# Substitutions in an antibody Fv against a bacterial PEGA domain-containing protein

The target, a bacterial PEGA domain-containing protein: MEFFTVSCLRRGRVSVDGLYQGENKTGGTLKVFQCRAGLHDVSLECKIGQKCREMTQRVLISGTNAIVPLVIGFVCEVQDGSDLERH

The starting Fv, with heavy (HC) and light (LC) chains each numbered sequentially: VH: QVQLVQSGAEVKKPGASVKVSCKASGYTFTEATINWVRQATGQGLEWMGGMQPGLGLTGYAQKFQGRVTMTTNTAISTAYMELSSLRSEDTAVYYCVRLVRIYEGGKILLRFDPWGQGTLVTVSS VL: QSVLTQPPSASGTPGQRVTISCSGSSSLSGNNLVSWYQQLPGTAPKLLIYSNNIRASGVPDRFSGSKSGTSASLAIGGLQSEDEADYYCAAAVPGPHGGVVFGGGTRLTVL

Predicted starting complex, target first:
């Protein structure tokens, strides 16, 4: 069993291999997700401006621990610059 | 105000077990890990392990694997550390400490804060 | 087998700047995060610096942290008598045998 967090400036919906797992953070606190060891498609769906955007990374997830989990970082895509004020 | 309050000092004989409690308040207990760090007299800090309340996720330092068990009772926001097969070198102050995982300002923030007041465990014959 | 090495002692005079080193080739490799703690005699450790260089709330700006390669450093500028304490670095280490590793501690004396 492997452990990871999903970091992004925006809160979003996390999916692993197409299956919804929860939101990446609550009040800035990162949620710890679990999966089997191996290659996974990790997706984050967040709103950027007035549009929803899903981003996917294919990540080899192995050799992790629950206290200092693997960090999978996303840079939320900006559609028209409306969300950049907080960067 | 975030607080961790630990149970009182213990005196044990070699071969016994000890269970130290840590009551948390002022934050959502299940959103951070509780970790245990010990310090023998005149010695440095030693991480023993940690766990995420509610999810039951644990990680033990290799040195303590097989002798330590970390548990929680989420209904009363209390964490426990049990160390078995005690030896004289287990004499130490045992601290609980919160580890917070936050993403803010483009950075991952991992910090141990606050610490409990410490629990002295003395192992003597 | 992760190890963090600190000098066992350091000293300075009031008003001076002191640095305390922390090194560990495996424990500080890559993007592993470093934190620093102050411990006064008979008390629990207090967080000073986390995530390499971020001061905890209420910590004076004369305390600063840095990390470069496999080394980290705590700097204390404008040294004061109340800074006399033990200082520990710690690293957050990912991986199956990871977790948290503490340095051996540095006793700072203010002369």
């Amino acid at each position: 069993m492997e452990f990871f967090t999903v970091s992004c400036l925006r809160r979003g919906r996390v999916s692993v291999d197409g299956l919804y797992q929860g939101e990446n953070k609550t009040g800035g606190t990162l949620k710890v997700f679990q999966c089997r060891a191996g290659l996974h498609d990790v997706s984050l769906e967040c709103k950027i401006g007035q549009k929803c955007r899903e981003m996917t990374q294919r990540v080899l997830i192995s050799g992790t621990n629950a206290i200092v989990p693997l960090v999978i970082g996303f840079v939320c895509e900006v559609q028209d610059g409306s969300d950049l004020e907080r960067h | 105000q975030v607080q961790l309050v630990q149970s009182g000092a213990e005196v044990k004989k070699p071969g016994a077990s000890v269970k130290v409690s840590c009551k948390a308040s002022g934050y959502t207990f299940t959103e951070a890990t509780i970790n245990w760090v010990r310090q023998a007299t005149g010695q440095g800090l030693e991480w023993m392990g940690g766990m995420q309340p509610g999810l039951g996720l644990t990680g033990y330092a290799q040195k303590f694997q097989g002798r330590v068990t970390m548990t929680t009772n989420t209904a009363i926001s209390t964490a426990y550390m049990e160390l078995s097969s005690l030896r004289s070198e287990d004499t130490a102050v045992y601290y609980c400490v919160r580890l917070v995982r936050i993403y803010e300002g483009g950075k991952i923030l991992l910090r141990f804060d606050p610490w409990g007041q410490g629990t002295l465990v003395t192992v003597s014959s | 087998q992760s190890v963090l090495t600190q000098p066992p002692s350091a000293s300075g005079t009031p008003g001076q700047r002191v640095t305390i080193s922390c090194s560990g080739s495996s424990s500080l490799s890559g993007n592993n995060l470093v934190s620093w703690y102050q411990q006064l005699p008979g008390t629990a450790p207090k967080l000073l610096i986390y995530s390499n260089n971020i001061r905890a709330s209420g910590v004076p700006d004369r305390f600063s942290g840095s990390k470069s390669g496999t080394s980290a450093s705590l700097a204390i500028g404008g040294l004061q008598s109340e800074d006399e304490a033990d200082y520990y670095c710690a690293a957050a280490v990912p991986g199956p045998h990871g977790g948290v590793v503490f340095g051996g501690g540095t006793r700072l004396t203010v002369l």

Every structure and binding outcome here is predicted by computation rather than measured.

1. With HC Leu57→Tyr / LC Pro96→Arg / LC Gly98→Thr, computed binding goes down. In CDR-H2, HC Tyr57 still packs against target Phe3 and Val32, adds Ala66 and hydrogen-bonds to Gln34. In CDR-L3, LC Arg96 forms a backbone hydrogen bond with target Gly63, while LC Thr98 makes no lasting contact. However, the pose shifts, and CDR-H3 loses its backbone bond to target Leu30 and its packing on Pro69 and Gly28. These losses may outweigh the new bonds. The starting Fv remains the working design.

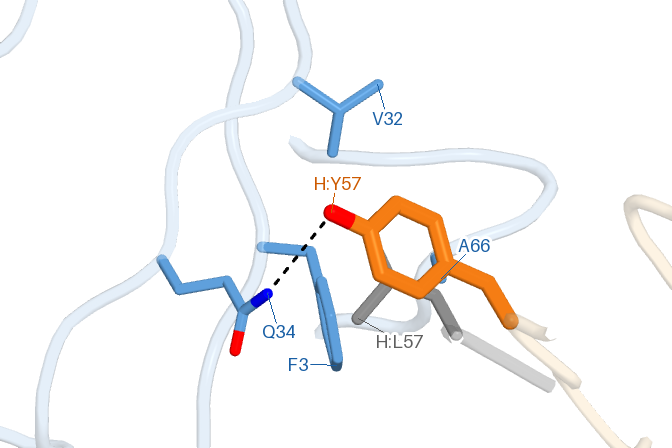
HC Leu57→Tyr near target Phe3, Val32, Gln34 and Ala66, with the old side chain gray, the new one orange and target residues blue. Here and below, any dashes link polar atoms that lie close in one sampled model; the text counts only contacts that most of the models share.

2. HC Gly50→Arg makes the modelled interface deteriorate sharply. This CDR-H2 glycine only grazes target Ile67, and with arginine no reliable pose emerges. A long, charged side chain probably cannot be accommodated beside that hydrophobic residue, and it is not kept.

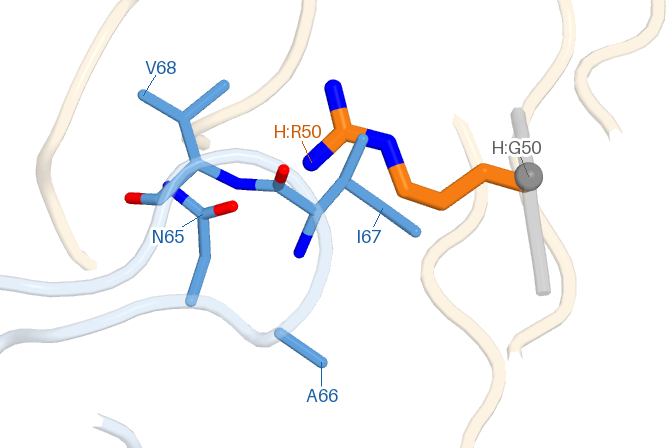
HC Gly50→Arg laid onto the earlier design's pose, with target Asn65, Ala66, Ile67 and Val68.

3. HC Leu57→Val raises predicted affinity. Leucine spans target Phe3, Val32 and Gln34, whereas valine touches only Phe3, and nearby HC Leu55 now packs against Val32. The shorter side chain may let its neighbour settle onto this hydrophobic patch. This becomes the working design.

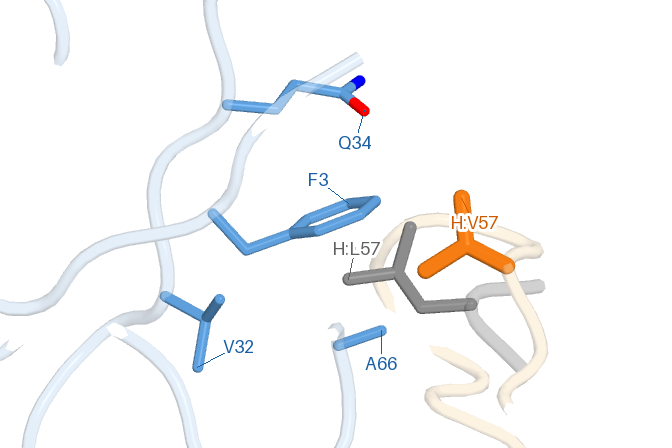
HC Leu57→Val with target Phe3, Val32, Gln34 and Ala66.

4. The modelled interface improves with HC Thr33→Ser / HC Gln52→Leu. In CDR-H2, HC Leu52 packs against target Val32, which glutamine hardly reached. HC residue 33, in CDR-H1, has no stable contact in either form. Matching a nonpolar side chain to valine is the likelier explanation, although the substitutions are not tested separately. Both are carried forward.

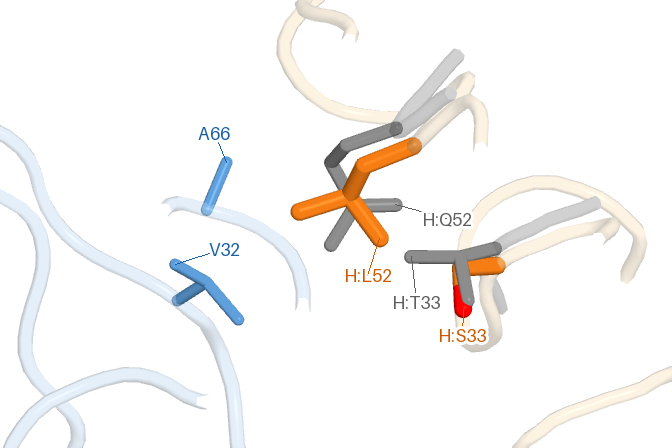
HC Gln52→Leu and HC Thr33→Ser with target Val32 and Ala66.

5. HC Leu99→Phe leaves computed binding about the same. The CDR-H3 leucine only brushes target Ile67, while the larger ring rests against Ile67 and Val68. The contacts do not explain why this extra packing brings no gain. The working design keeps leucine.

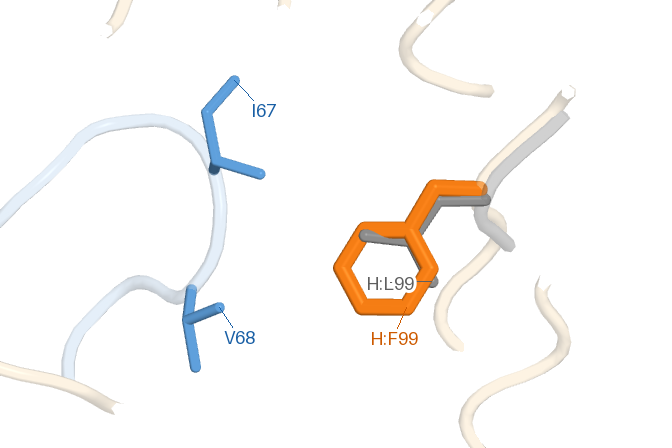
HC Leu99→Phe with target Ile67 and Val68.

6. For LC Val93→Trp / LC Gly95→His / LC Pro96→Leu, predicted affinity falls steeply. In the working design, LC Val93 and Gly95 hydrogen-bond through their backbones to target Asn65, and LC Pro96 lies against Gly63. The variant cannot be placed with confidence. Adding bulk while removing a glycine and a proline plausibly reshapes CDR-L3, and all three are discarded.

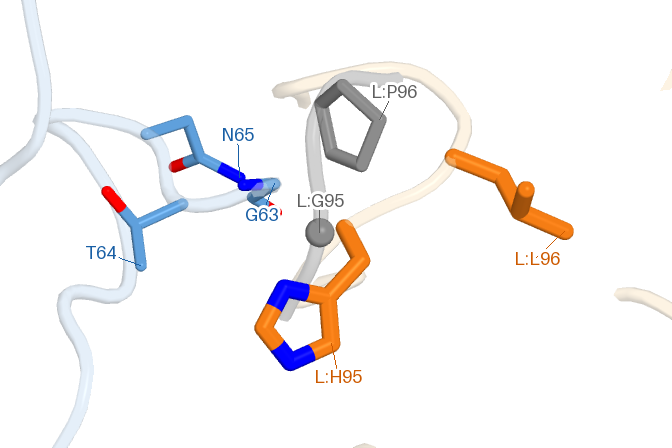
LC Gly95→His and LC Pro96→Leu with target Gly63, Thr64 and Asn65.

7. HC Gly106→Met / HC Ile108→Val / LC Gly95→Leu is predicted to be very harmful. In CDR-H3, HC Met106 reaches target Gly73, but the shorter HC Val108 nearly loses Val71. LC Leu95 trades the backbone bond to target Asn65 for packing on Thr64 and Leu70. The pose moves, breaking HC Arg101's backbone bond with target Leu30 and pulling HC Leu55 off Phe3 and Gln34. The new contacts apparently cannot compensate, so the working design stands.

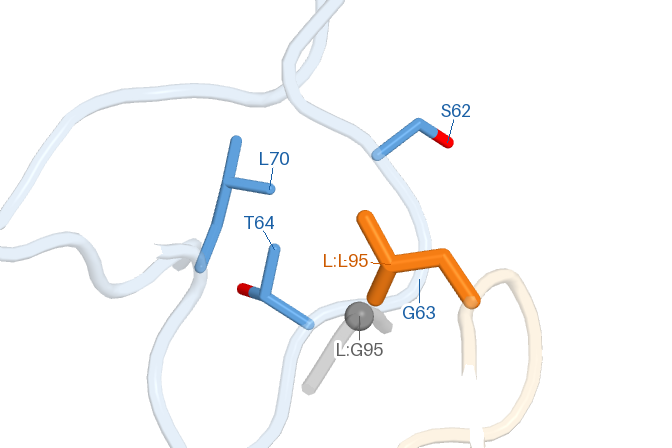
LC Gly95→Leu, with the old binder laid onto the new pose, near target Ser62, Gly63, Thr64 and Leu70.

8. Computed binding goes far down with HC Asn35→Arg. The CDR-H1 asparagine is in marginal contact with target Ile67, and the variant has no dependable pose. As in variant 2, arginine's size and charge seem ill suited to this spot. Asparagine stays.

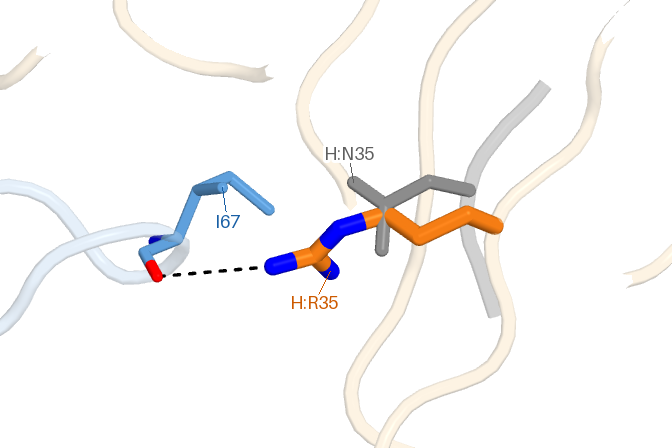
HC Asn35→Arg with target Ile67.

9. HC Leu55→Ile / HC Tyr103→Gly lowers predicted affinity greatly. In CDR-H3, HC Tyr103 covers target Ser7, Cys8, Leu9 and Leu30 and shares a backbone bond with Gly28, and glycine retains none of this. HC Ile55 holds target Val32 but releases Phe3 and Gln34, while LC Pro94 leaves Val68. Removing the ring is probably the larger cost, though both substitutions strip away packing. Neither is kept.

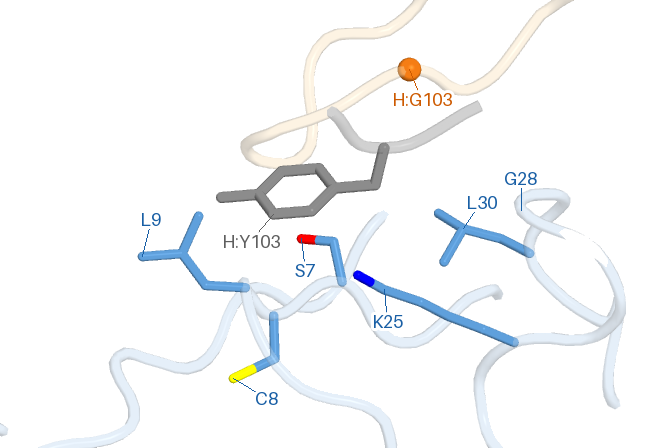
HC Tyr103→Gly with target Ser7, Cys8, Leu9, Lys25, Gly28 and Leu30.

10. With HC Val57→Leu / HC Arg101→Thr / LC Val93→Phe, the modelled interface deteriorates badly. In CDR-H3, HC Arg101 packs against target Leu30 and Pro69 and hydrogen-bonds to the backbones of Leu30 and Ile67. Threonine, perhaps too short, loses all of these. LC Phe93 gives up the bond to target Asn65. HC Leu57 adds target Ala66, but the pose shifts and HC Leu52 and Leu55 both leave Val32. The working design is unchanged.

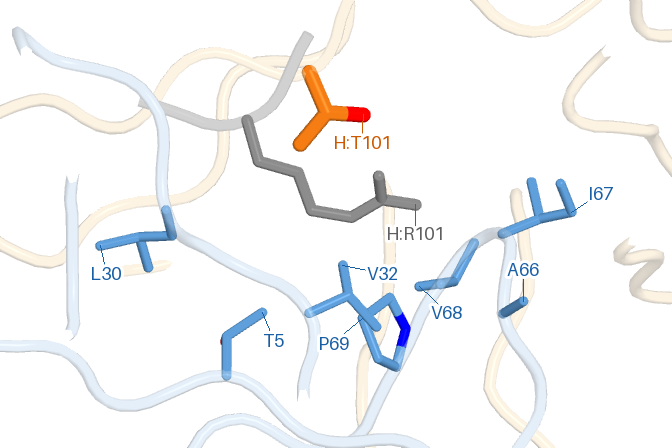
HC Arg101→Thr with target Thr5, Leu30, Val32, Ala66, Ile67, Val68 and Pro69.

11. HC Arg101→Met / HC Tyr103→Phe / HC Ile108→Leu sends computed binding up. HC Met101 loses the hydrogen bond to target Ile67 but preserves the Leu30 backbone bond and the packing on Leu30 and Pro69, suggesting that length matters more here than charge. HC Phe103 keeps most of tyrosine's contacts, dropping target Leu9 and gaining a backbone hydrogen bond to Lys25. HC Leu108 still meets target Val71. Less polar side chains may suit this largely nonpolar surface, but no single substitution can be credited. All three enter the working design.

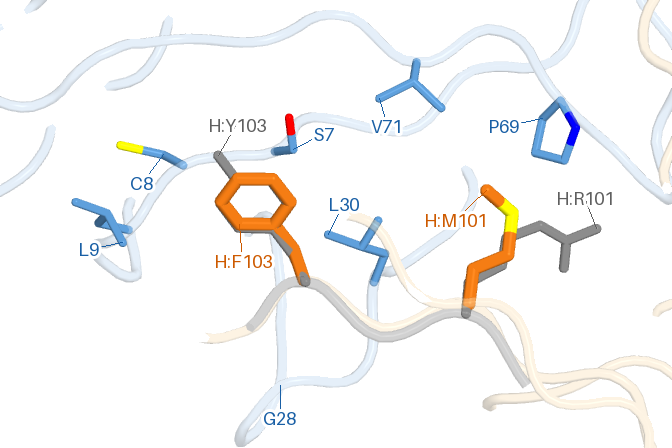
HC Tyr103→Phe and HC Arg101→Met with target Ser7, Cys8, Leu9, Gly28, Leu30, Pro69 and Val71.

12. HC Leu52→Ile is predicted to be harmless, with no real gain. Isoleucine keeps target Val32 and adds Ala66, while HC Val57 loses its contact with Ala66 and HC Leu55 loses Phe3. The packing seems merely redistributed, and leucine is retained.

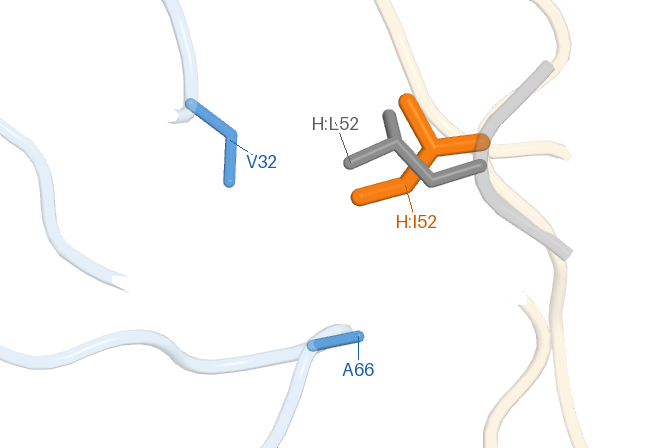
HC Leu52→Ile with target Val32 and Ala66.

13. Predicted affinity falls a long way with HC Val57→Ile / LC Ala92→Met / LC Gly95→Trp. HC Ile57 keeps target Phe3 but not Ala66, and LC Met92 contacts Val68 just as alanine does. LC Trp95 lies against target Ser62 and Gly63, without the bond to Asn65. Elsewhere, heavy-chain contacts with target Phe3, Thr29 and Lys25 are lost. Replacing LC Gly95 is a recurring suspect, though it is never tested alone. The variant is set aside.

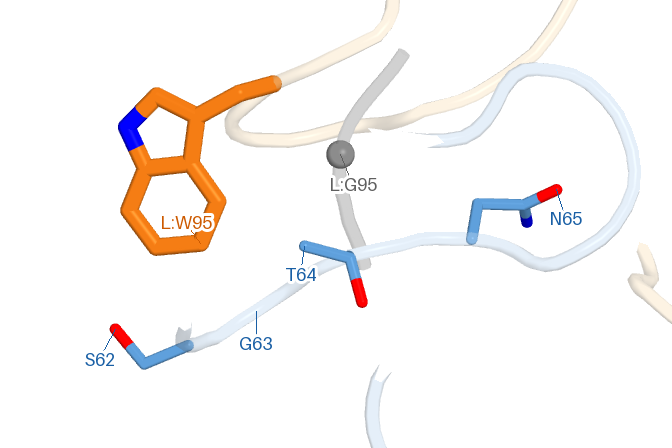
LC Gly95→Trp with target Ser62, Gly63, Thr64 and Asn65.

14. HC Glu31→Asp makes little difference to computed binding. The CDR-H1 glutamate skims target Thr26, Thr29 and Leu30. Aspartate packs against Thr29, and HC Phe103 picks up target Leu9. With the charge conserved, either length appears acceptable, and the working design keeps glutamate.

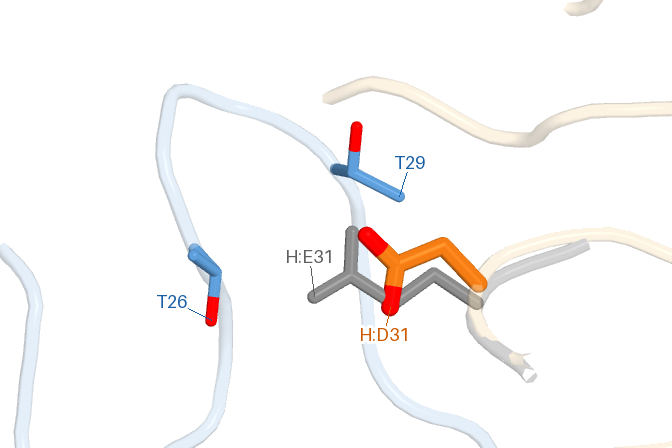
HC Glu31→Asp with target Thr26 and Thr29.

15. LC Gly98→Phe / LC Gly99→Met is predicted to do serious harm. Both CDR-L3 glycines sit just within reach of target Asn65. LC Phe98 finds no stable partner, while LC Met99 packs against target Asn65 and Ile67. Meanwhile HC Val100 loses target Thr29 and HC Leu108 loses Val71. The glycines may provide room or backbone flexibility that the fit depends on, and both stay.

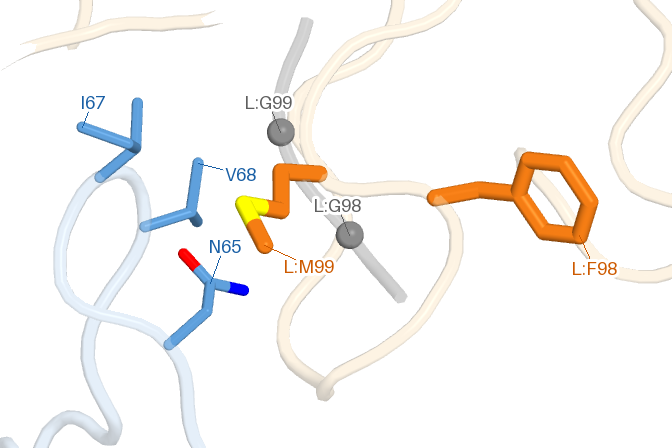
LC Gly99→Met and LC Gly98→Phe with target Asn65, Ile67 and Val68.

16. After HC Phe103→Arg / HC Leu108→Ile, predicted affinity falls. HC Arg103 preserves the packing and the backbone bond with target Gly28, and adds hydrogen bonds to Ser7 and Cys8. However, the bond to Lys25 disappears, as does HC Ile102's contact with Gly28. HC Ile108 touches target Leu30 as well as Val71. The cost of partly burying a charge may exceed the value of the new bonds, but the paired substitution leaves this uncertain. Neither is adopted.

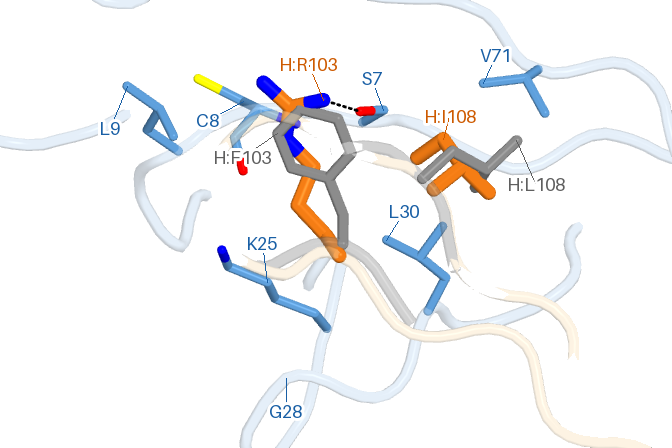
HC Phe103→Arg and HC Leu108→Ile with target Ser7, Cys8, Leu9, Lys25, Gly28, Leu30 and Val71.

The best design overall is variant 11, which carries HC Thr33→Ser / Gln52→Leu / Leu57→Val / Arg101→Met / Tyr103→Phe / Ile108→Leu and an unchanged light chain. Its interface is modelled with confidence, and its predicted binding is far better than that of the starting Fv.

Its sequence is: VH: QVQLVQSGAEVKKPGASVKVSCKASGYTFTEASINWVRQATGQGLEWMGGMLPGLGVTGYAQKFQGRVTMTTNTAISTAYMELSSLRSEDTAVYYCVRLVMIFEGGKLLLRFDPWGQGTLVTVSS VL: QSVLTQPPSASGTPGQRVTISCSGSSSLSGNNLVSWYQQLPGTAPKLLIYSNNIRASGVPDRFSGSKSGTSASLAIGGLQSEDEADYYCAAAVPGPHGGVVFGGGTRLTVL

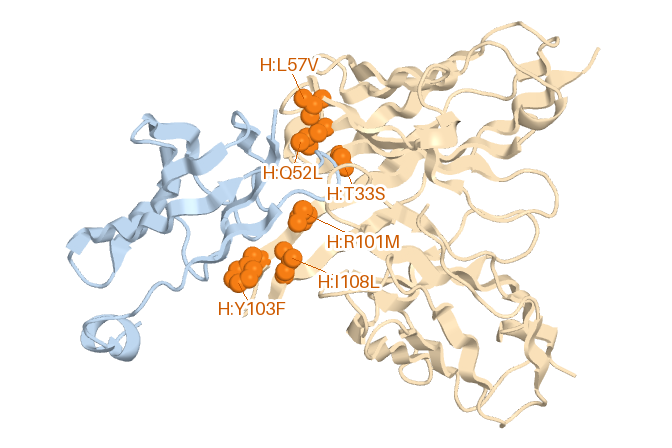
The whole final complex, with the target pale blue, the binder pale orange and side chains that differ from the start shown as orange spheres.

Against this target, the predictions favor nonpolar packing that preserves the backbone hydrogen bonds. In CDR-H3, they favor a long side chain such as methionine at HC 101, against target Leu30 and Pro69, and an aromatic ring at HC 103, over Ser7, Cys8 and Leu30. These positions also bond to the backbones of target Leu30 and Gly28, respectively. Leucine at HC 108 covers target Val71. In CDR-H2, the patch around target Phe3 and Val32 suits leucine or isoleucine at HC 52, leucine at HC 55 and the smaller valine at HC 57.

The predictions also favor keeping framework HC Trp47 against target Ile67 and leaving CDR-L3 compact, with LC Ala92 and Pro94 on target Val68, LC Pro96 on Gly63, and the backbones of LC Val93 and Gly95 bonded to Asn65. They argue against arginine at HC 35 or 50 and, less directly because these came in combinations, against short side chains at HC 101 or 103 and bulky replacements for the CDR-L3 glycines. In these models, a new contact seldom pays when established ones are lost to make room for it.